A nanobody against an Arm DNA-binding domain from Bordetella hinzii

The nanobody covers a surface of the Bordetella hinzii Arm DNA-binding domain-containing protein where strands, glycine-containing loops and the end of a helix come together. All structures and outcomes described here are computed predictions, and none has been measured.

Target sequence: MPIQVVPLTDARCRRAAFKLGGKNKLPDGGGLYLELKPNGSKTWRMRYVRPSTGKESTLTFGNYPAVSLAAAREKRAEAERKIAAGQDPDLKAAAPPPPPPPATTACRRTPSR

Starting nanobody: EVQLVESGGGLVQPGGSLRLSCAASGSISSVKFQAWYRQAPGKGRELVAGITRGGTTRYADSVKGRFTISRDNAKNTLYLQMNSLRPEDTAVYYCAFLGYSPRLGYLAFYWGQGTLVTVSS

In silico complex, binder last:
Amino acid sequence: MPIQVVPLTDARCRRAAFKLGGKNKLPDGGGLYLELKPNGSKTWRMRYVRPSTGKESTLTFGNYPAVSLAAAREKRAEAERKIAAGQDPDLKAAAPPPPPPPATTACRRTPSR
Amino acid sequence: EVQLVESGGGLVQPGGSLRLSCAASGSISSVKFQAWYRQAPGKGRELVAGITRGGTTRYADSVKGRFTISRDNAKNTLYLQMNSLRPEDTAVYYCAFLGYSPRLGYLAFYWGQGTLVTVSS
Repeated sequence: MPIQVVPLTDARCRRAAFKLGGKNKLPDGGGLYLELKPNGSKTWRMRYVRPSTGKESTLTFGNYPAVSLAAAREKRAEAERKIAAGQDPDLKAAAPPPPPPPATTACRRTPSR
Repeated sequence: EVQLVESGGGLVQPGGSLRLSCAASGSISSVKFQAWYRQAPGKGRELVAGITRGGTTRYADSVKGRFTISRDNAKNTLYLQMNSLRPEDTAVYYCAFLGYSPRLGYLAFYWGQGTLVTVSS
């Protein structure tokens, strides 16, 4: 039987390389994928719908291998929990009432505070 | 596949009220978040009100105290009661349900067609 979607393995993340005209977004599931860039970098991204606007957007979690496959999956799961609660996953701590616990914000175009 | 049909939009004078309805067809058992969005001419789409599967509500600051989101799970229907309407509430209002999309493989919105609300003298 053909396999429709196979989650990534660490070996595949390590061996994957950018191919001109080829497949350069390697999906892992849940909107998470590894983006292969011409300069050789590999970046974890997640497709999602931003609850504040209802529009499709993309989170950036950082580069493989500094962000491992397991860590990227953890970040995807955290982002999904926020999205399911109607919260933008990159929302800063200055939201109207402060969140009770300190939150780890997912990586985006303006990472780290 | 979930399909959403809005109703209840129209023309109303400032200070008036409208009640929007959104009837859902299909299975909504995997829906995580149900919401009303609006888009005024020349503006981006914004969240007006939302309700989680667990019942937690949230509202845009501009509508707090005037709008109430509610739902009737037996009828698969989402409501927005809009009171004390103002001209700046003029927009197309969209019903949206956030759930798992088997086709896309991630959480995505199912959208209604939109219903126009015009608040004008």

Residues are numbered sequentially along each chain, without an antibody numbering scheme. At the start, the binder's CDR1 and CDR2 loops meet the target's helix end, from Ala84 to Gly86. CDR3 reaches Ile83 in that helix, the loop at Gly30, and the strand residues Arg47, Val49 and Glu56, while the framework rests against Pro51, Thr53 and Gly54.

As a result of K32R and R58Y together, predicted affinity falls below that of the starting design. Originally, binder Lys32 in CDR1 lies against target Ala84, and binder Arg58 in CDR2 hydrogen bonds to the backbone of target Gly86. Neither replacement can be placed reliably, and the loss cannot be assigned to either alone.

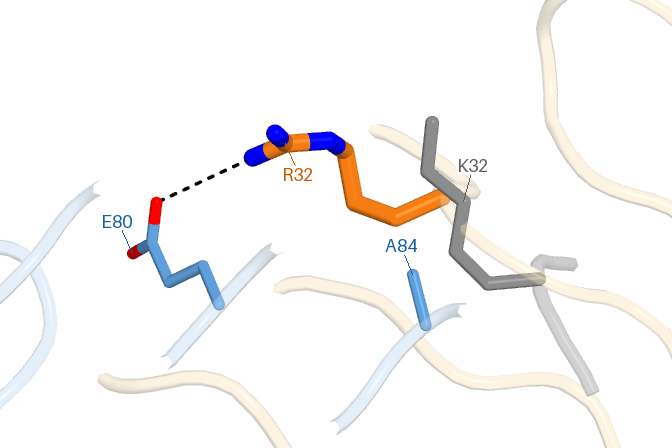
The K32R change beside target Glu80 and Ala84, with the old side chain gray, the new one orange and target residues blue. These views use one predicted model apiece and draw its polar contacts as dashes; the description keeps to bonds found in a majority of the models.

With T52I in CDR2, predicted binding is weaker than in the current lead, still the starting design. Binder Thr52 rests on target Ala85, whereas the position of the isoleucine is uncertain. A larger side chain lacking the hydroxyl may fit the helix end less well.

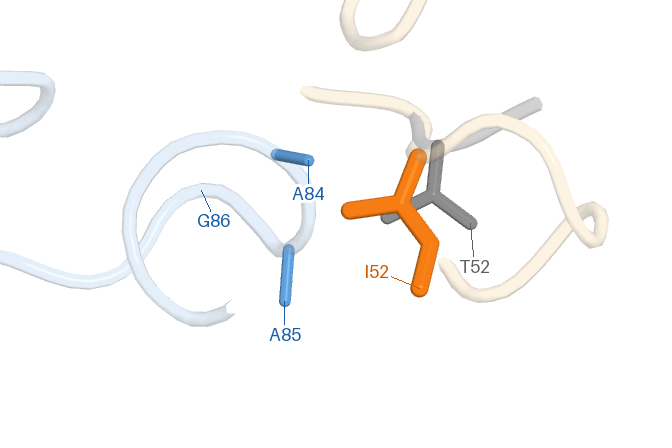
The T52I variant laid onto the earlier pose, with target Ala84, Ala85 and Gly86.

The binder with F109D in CDR3 is predicted to underperform the current lead. Its original Phe109 covers target Val49 and Gly54, and the aspartate has no dependable placement. A carboxylate is costly to remove from water, and this nonpolar patch probably offers little in return.

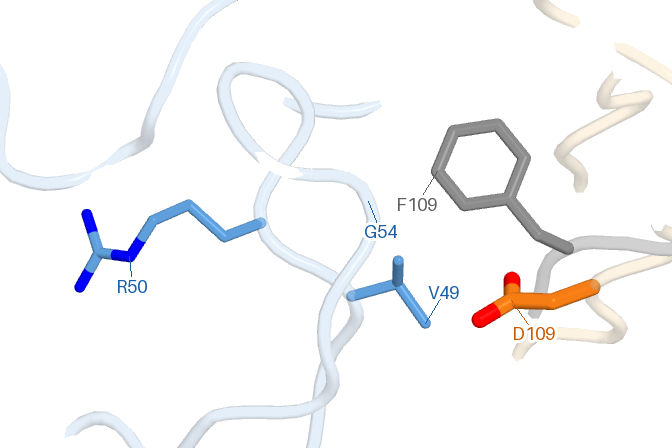
The F109D variant laid onto the earlier pose, with target Val49, Arg50 and Gly54.

If the binder undergoes L98M in CDR3, its complex is expected to form less readily. Binder Leu98 sits against Ile83 of the target helix, but the methionine cannot be located with confidence. Both are hydrophobic, so the compact, branched shape of leucine may be what matters.

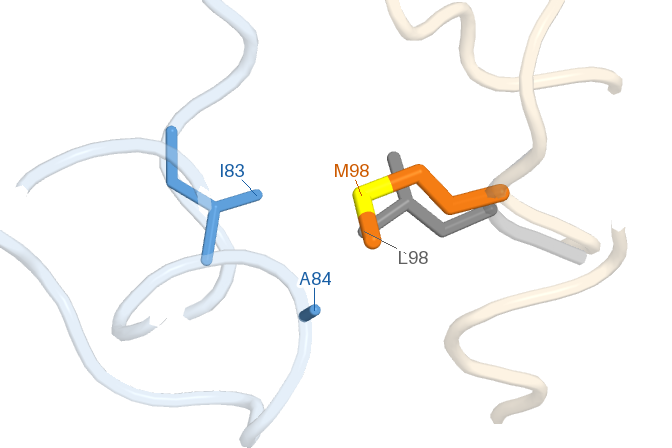
The L98M change beside target Ile83 and Ala84.

For predicted binding, Y106R in CDR3 is highly beneficial. Binder Tyr106 lies along target Gly30, Gly31 and Arg47 and hydrogen bonds to Glu56. Arginine keeps that packing and forms a salt bridge with Glu56, while binder Pro102 gains a backbone hydrogen bond with target Ile3. Adding a complementary charge without giving up packing plausibly explains the gain. This design becomes the current lead.

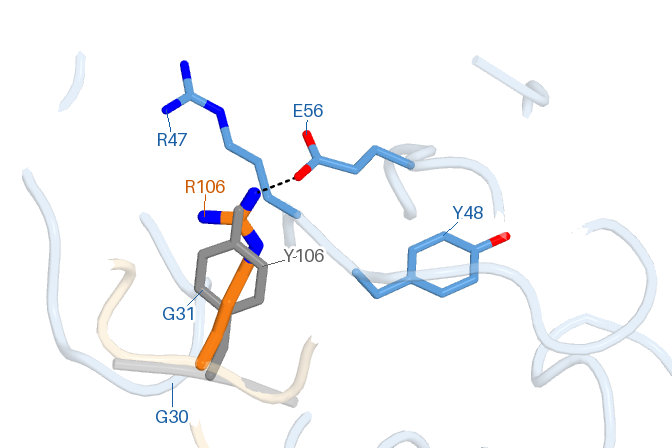
The Y106R change among target Gly30, Gly31, Arg47, Tyr48 and Glu56.

With I28T in CDR1, predicted affinity is essentially neither gained nor lost. Neither isoleucine nor threonine keeps a steady contact with the target, so the added polarity probably has nothing to act on. The change is not kept.

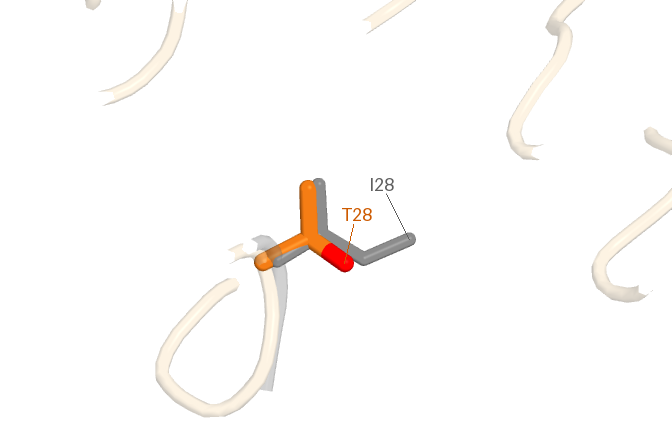
The I28T change, with no target residue near enough to draw.

For R103M and L104W together in CDR3, the prediction is greatly weakened binding. In the current lead, binder Arg103 shares a backbone hydrogen bond with target Ile3, and binder Leu104 grazes Ile3 and Glu56. Afterward, Met103 only brushes target Met1, Pro2 and Ile3, and Trp104 scarcely reaches Ile3. Framework Leu47 also loses its packing against target Ser52. The loop may sit differently, but the two changes cannot be separated.

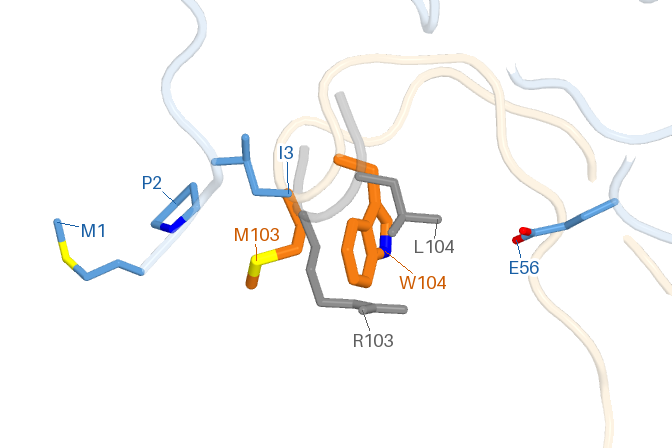
The R103M and L104W changes beside target Met1, Pro2, Ile3 and Glu56.

The binder with F109L is predicted to outbind the current lead. Leucine covers target Val49 and Gly54 just as phenylalanine does, so the contacts alone do not explain the gain. An aliphatic side chain may fit this patch more comfortably than a flat ring. The change is carried forward with Y106R.

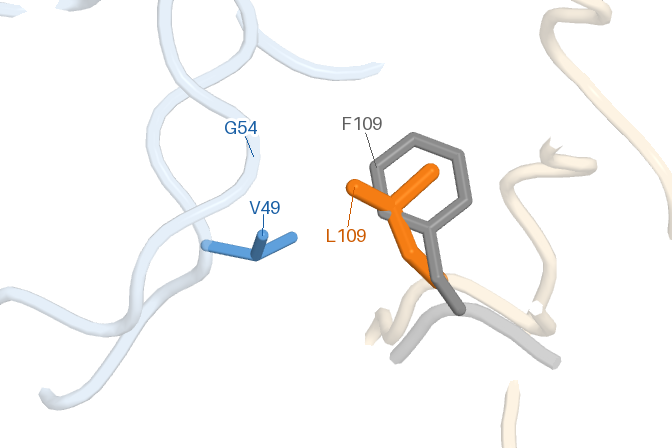
The F109L change beside target Val49 and Gly54.

If the binder takes on F33M in CDR1, its complex is expected to form far less readily. Binder Phe33 lies over target Ala85 and Gly86, while the methionine's placement is unresolved. Such small residues leave the backbone accessible, and a broad, rigid ring probably covers it better than a flexible chain.

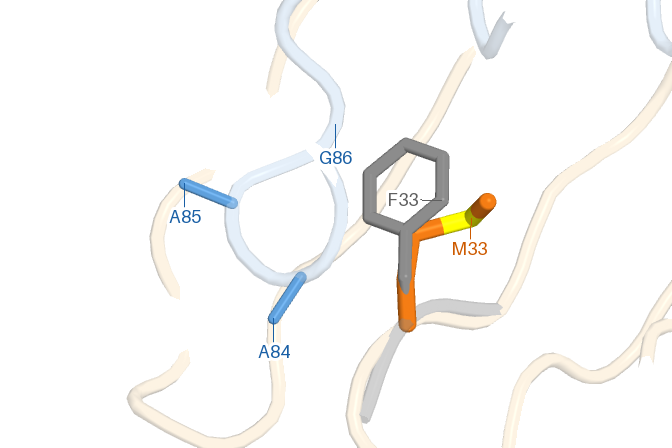
The F33M variant laid onto the earlier pose, with target Ala84, Ala85 and Gly86.

Tried again, now alongside Leu109, I28T is inconsequential for predicted binding. This binder position still makes no lasting contact with the target as either residue, and isoleucine stays.

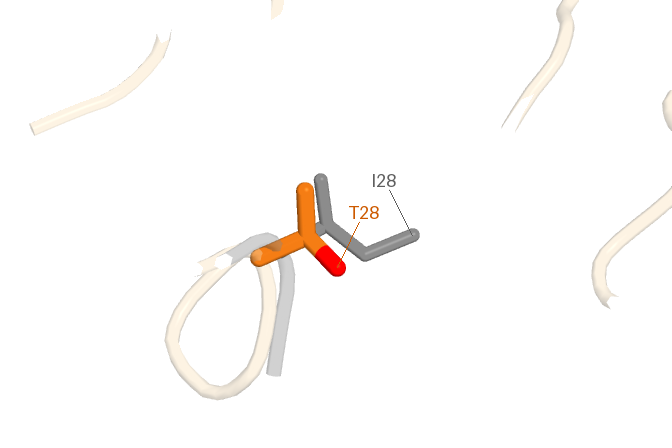
The I28T change, with no target residue within drawing distance.

As a result of S30G in CDR1, modelled affinity stays about the same. Binder Ser30 has no steady partner on the target, and glycine acquires none. The serine side chain seems to contribute little to recognition, and the current lead stands.

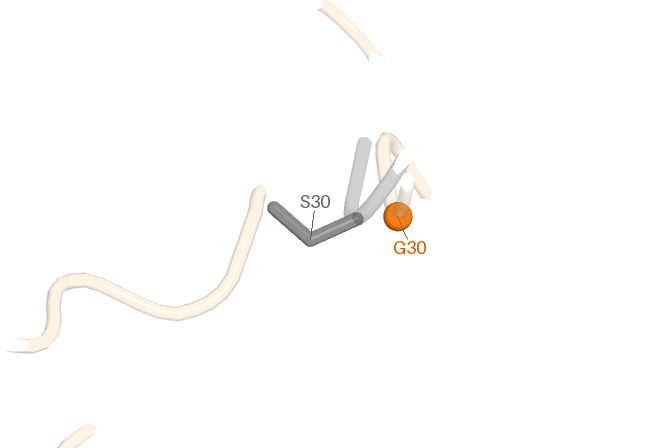
The S30G change, with no target residue close enough to show.

With T56E in CDR2, predicted binding is roughly unchanged. Neither the binder's threonine nor the glutamate replacing it engages the target consistently, so the new charge presumably remains in water. The change is not adopted.

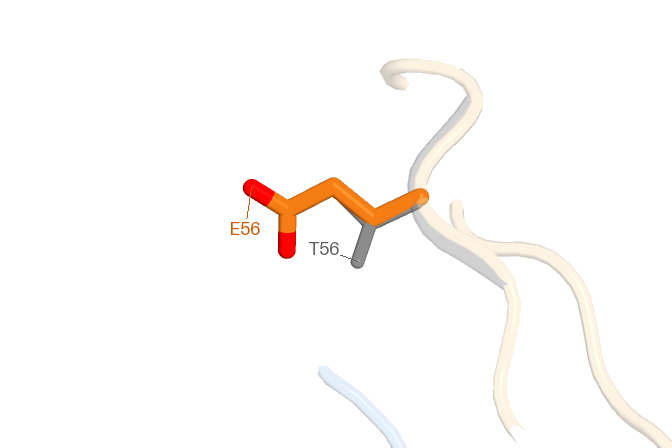
The T56E change, with the old binder laid onto the new pose and no target residue near enough to draw.

The binder with L98Y is predicted to fall far short of the current lead. Its Leu98 meets target Ile83, whereas the tyrosine has no trustworthy position. A bulky ring with a polar tip may be hard to accommodate against the helix. Together with the methionine result, this suggests a site selective for shape.

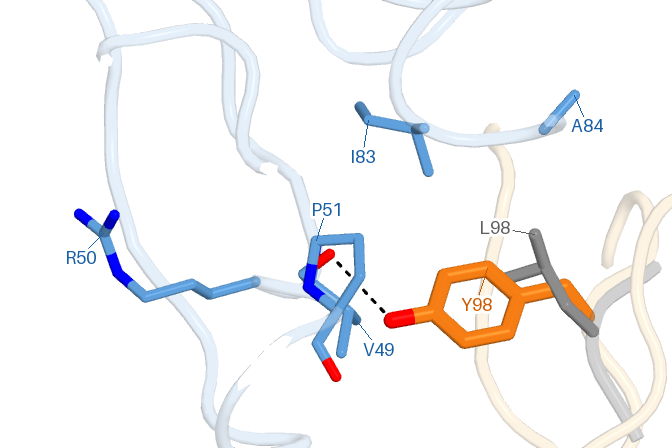
The L98Y change among target Val49, Arg50, Pro51, Ile83 and Ala84.

If the binder undergoes G99M and L104K in CDR3, its complex is expected to form more readily. Binder position 99 has no steady target contact before or after. At 104, a leucine that only skims target Ile3 gives way to a lysine that forms a salt bridge with target Glu56. That bridge is the likelier cause, although an effect of Met99 on the loop cannot be excluded. Both changes join the current lead.

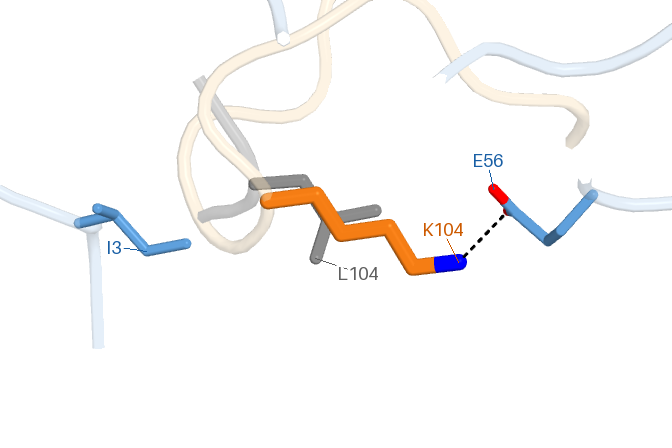
The L104K change beside target Ile3 and Glu56.

For predicted binding, the combination of F33L and K104A is very harmful. Binder Leu33 touches target Ala84 in place of the Ala85 and Gly86 covered by phenylalanine. Binder Ala104 loses the salt bridge to target Glu56 and makes only glancing contact with Ile3. Either loss could matter, and their shares are unknown.

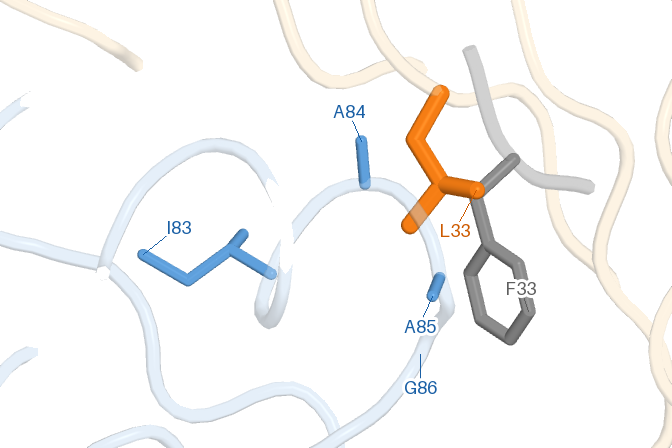
The F33L change beside target Ile83, Ala84, Ala85 and Gly86.

As a result of F33Y, predicted affinity declines. The ring still covers target Ala85 and Gly86, while binder Arg58 trades its packing against Gly86 for a hydrogen bond to that residue's backbone. These contacts do not clearly explain the decline, though the added hydroxyl may disturb the local fit.

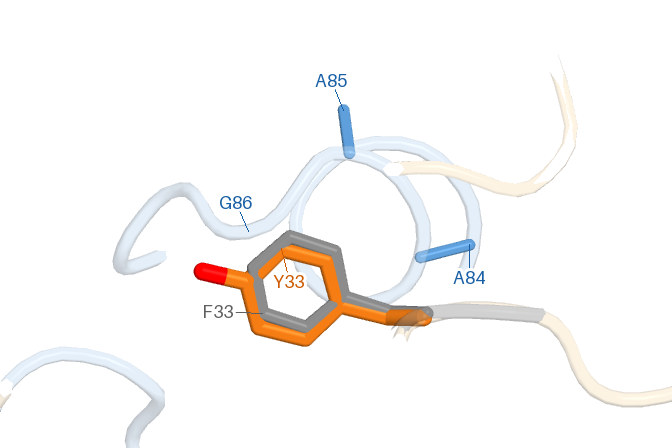
The F33Y change beside target Ala84, Ala85 and Gly86.

With L109V, computed binding is much weaker than in the current lead. Binder Leu109 spans target Val49 and Gly54, but valine retains only Val49. The shorter side chain apparently cannot reach across the patch, so nonpolar character alone seems insufficient.

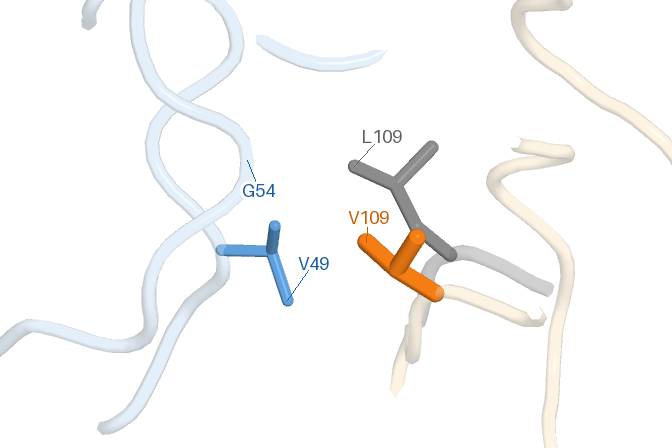
The L109V change beside target Val49 and Gly54.

The binder with L107H in CDR3 is predicted to underperform the current lead by a wide margin. Its Leu107 leans on Glu80 of the target helix, whereas histidine merely brushes target Val49. Binder Gly105 loses its backbone hydrogen bond with target Gly30, although binder Arg58 gains one to the backbone of target Gly86. Leucine may therefore help hold this stretch of CDR3 in place.

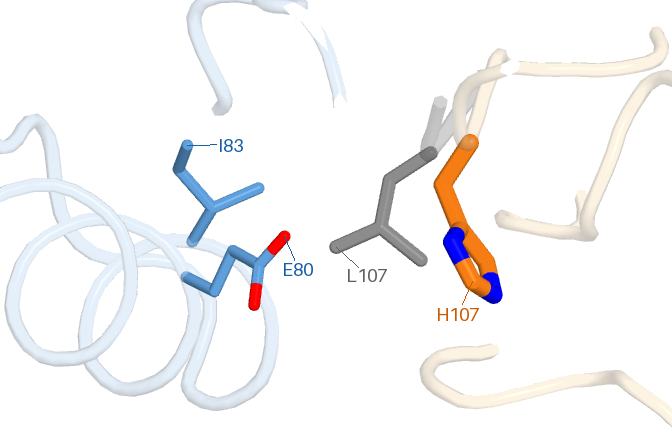
The L107H change beside target Glu80 and Ile83.

The best design overall carries G99M, L104K, Y106R and F109L. It is predicted to bind far better than the starting nanobody, and its interface is modelled with confidence.

Final nanobody: EVQLVESGGGLVQPGGSLRLSCAASGSISSVKFQAWYRQAPGKGRELVAGITRGGTTRYADSVKGRFTISRDNAKNTLYLQMNSLRPEDTAVYYCAFLMYSPRKGRLALYWGQGTLVTVSS

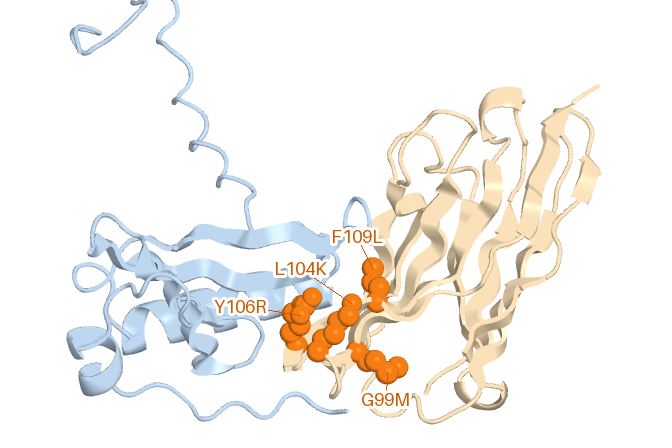
The whole final complex, with the target pale blue, the binder pale orange and side chains that differ from the start as orange spheres.

The predictions favor a binder that brings positive charge to target Glu56. The clearest case is arginine at binder position 106, which also lies along target Gly30, Gly31 and Arg47 and is favored despite the like charge of Arg47. Lysine at 104 reaches the same glutamate, though it is never tested alone. Around these charges, backbone hydrogen bonds join binder Pro102, Gly105 and Leu47 to target Ile3, Gly30 and Ser52, respectively. Framework Tyr37 and Trp111 also contact the target but are never varied.

Elsewhere the predictions favor closely fitted nonpolar side chains: binder Phe33 over target Ala85 and Gly86, Leu98 against Ile83, Leu107 against Glu80, and Leu109 across Val49 and Gly54. The changes tried at binder positions 28, 30 and 56 make little difference. The predictions argue against a charged or shortened side chain such as aspartate or valine at 109, methionine or tyrosine at 33 or 98, histidine at 107 and isoleucine at 52.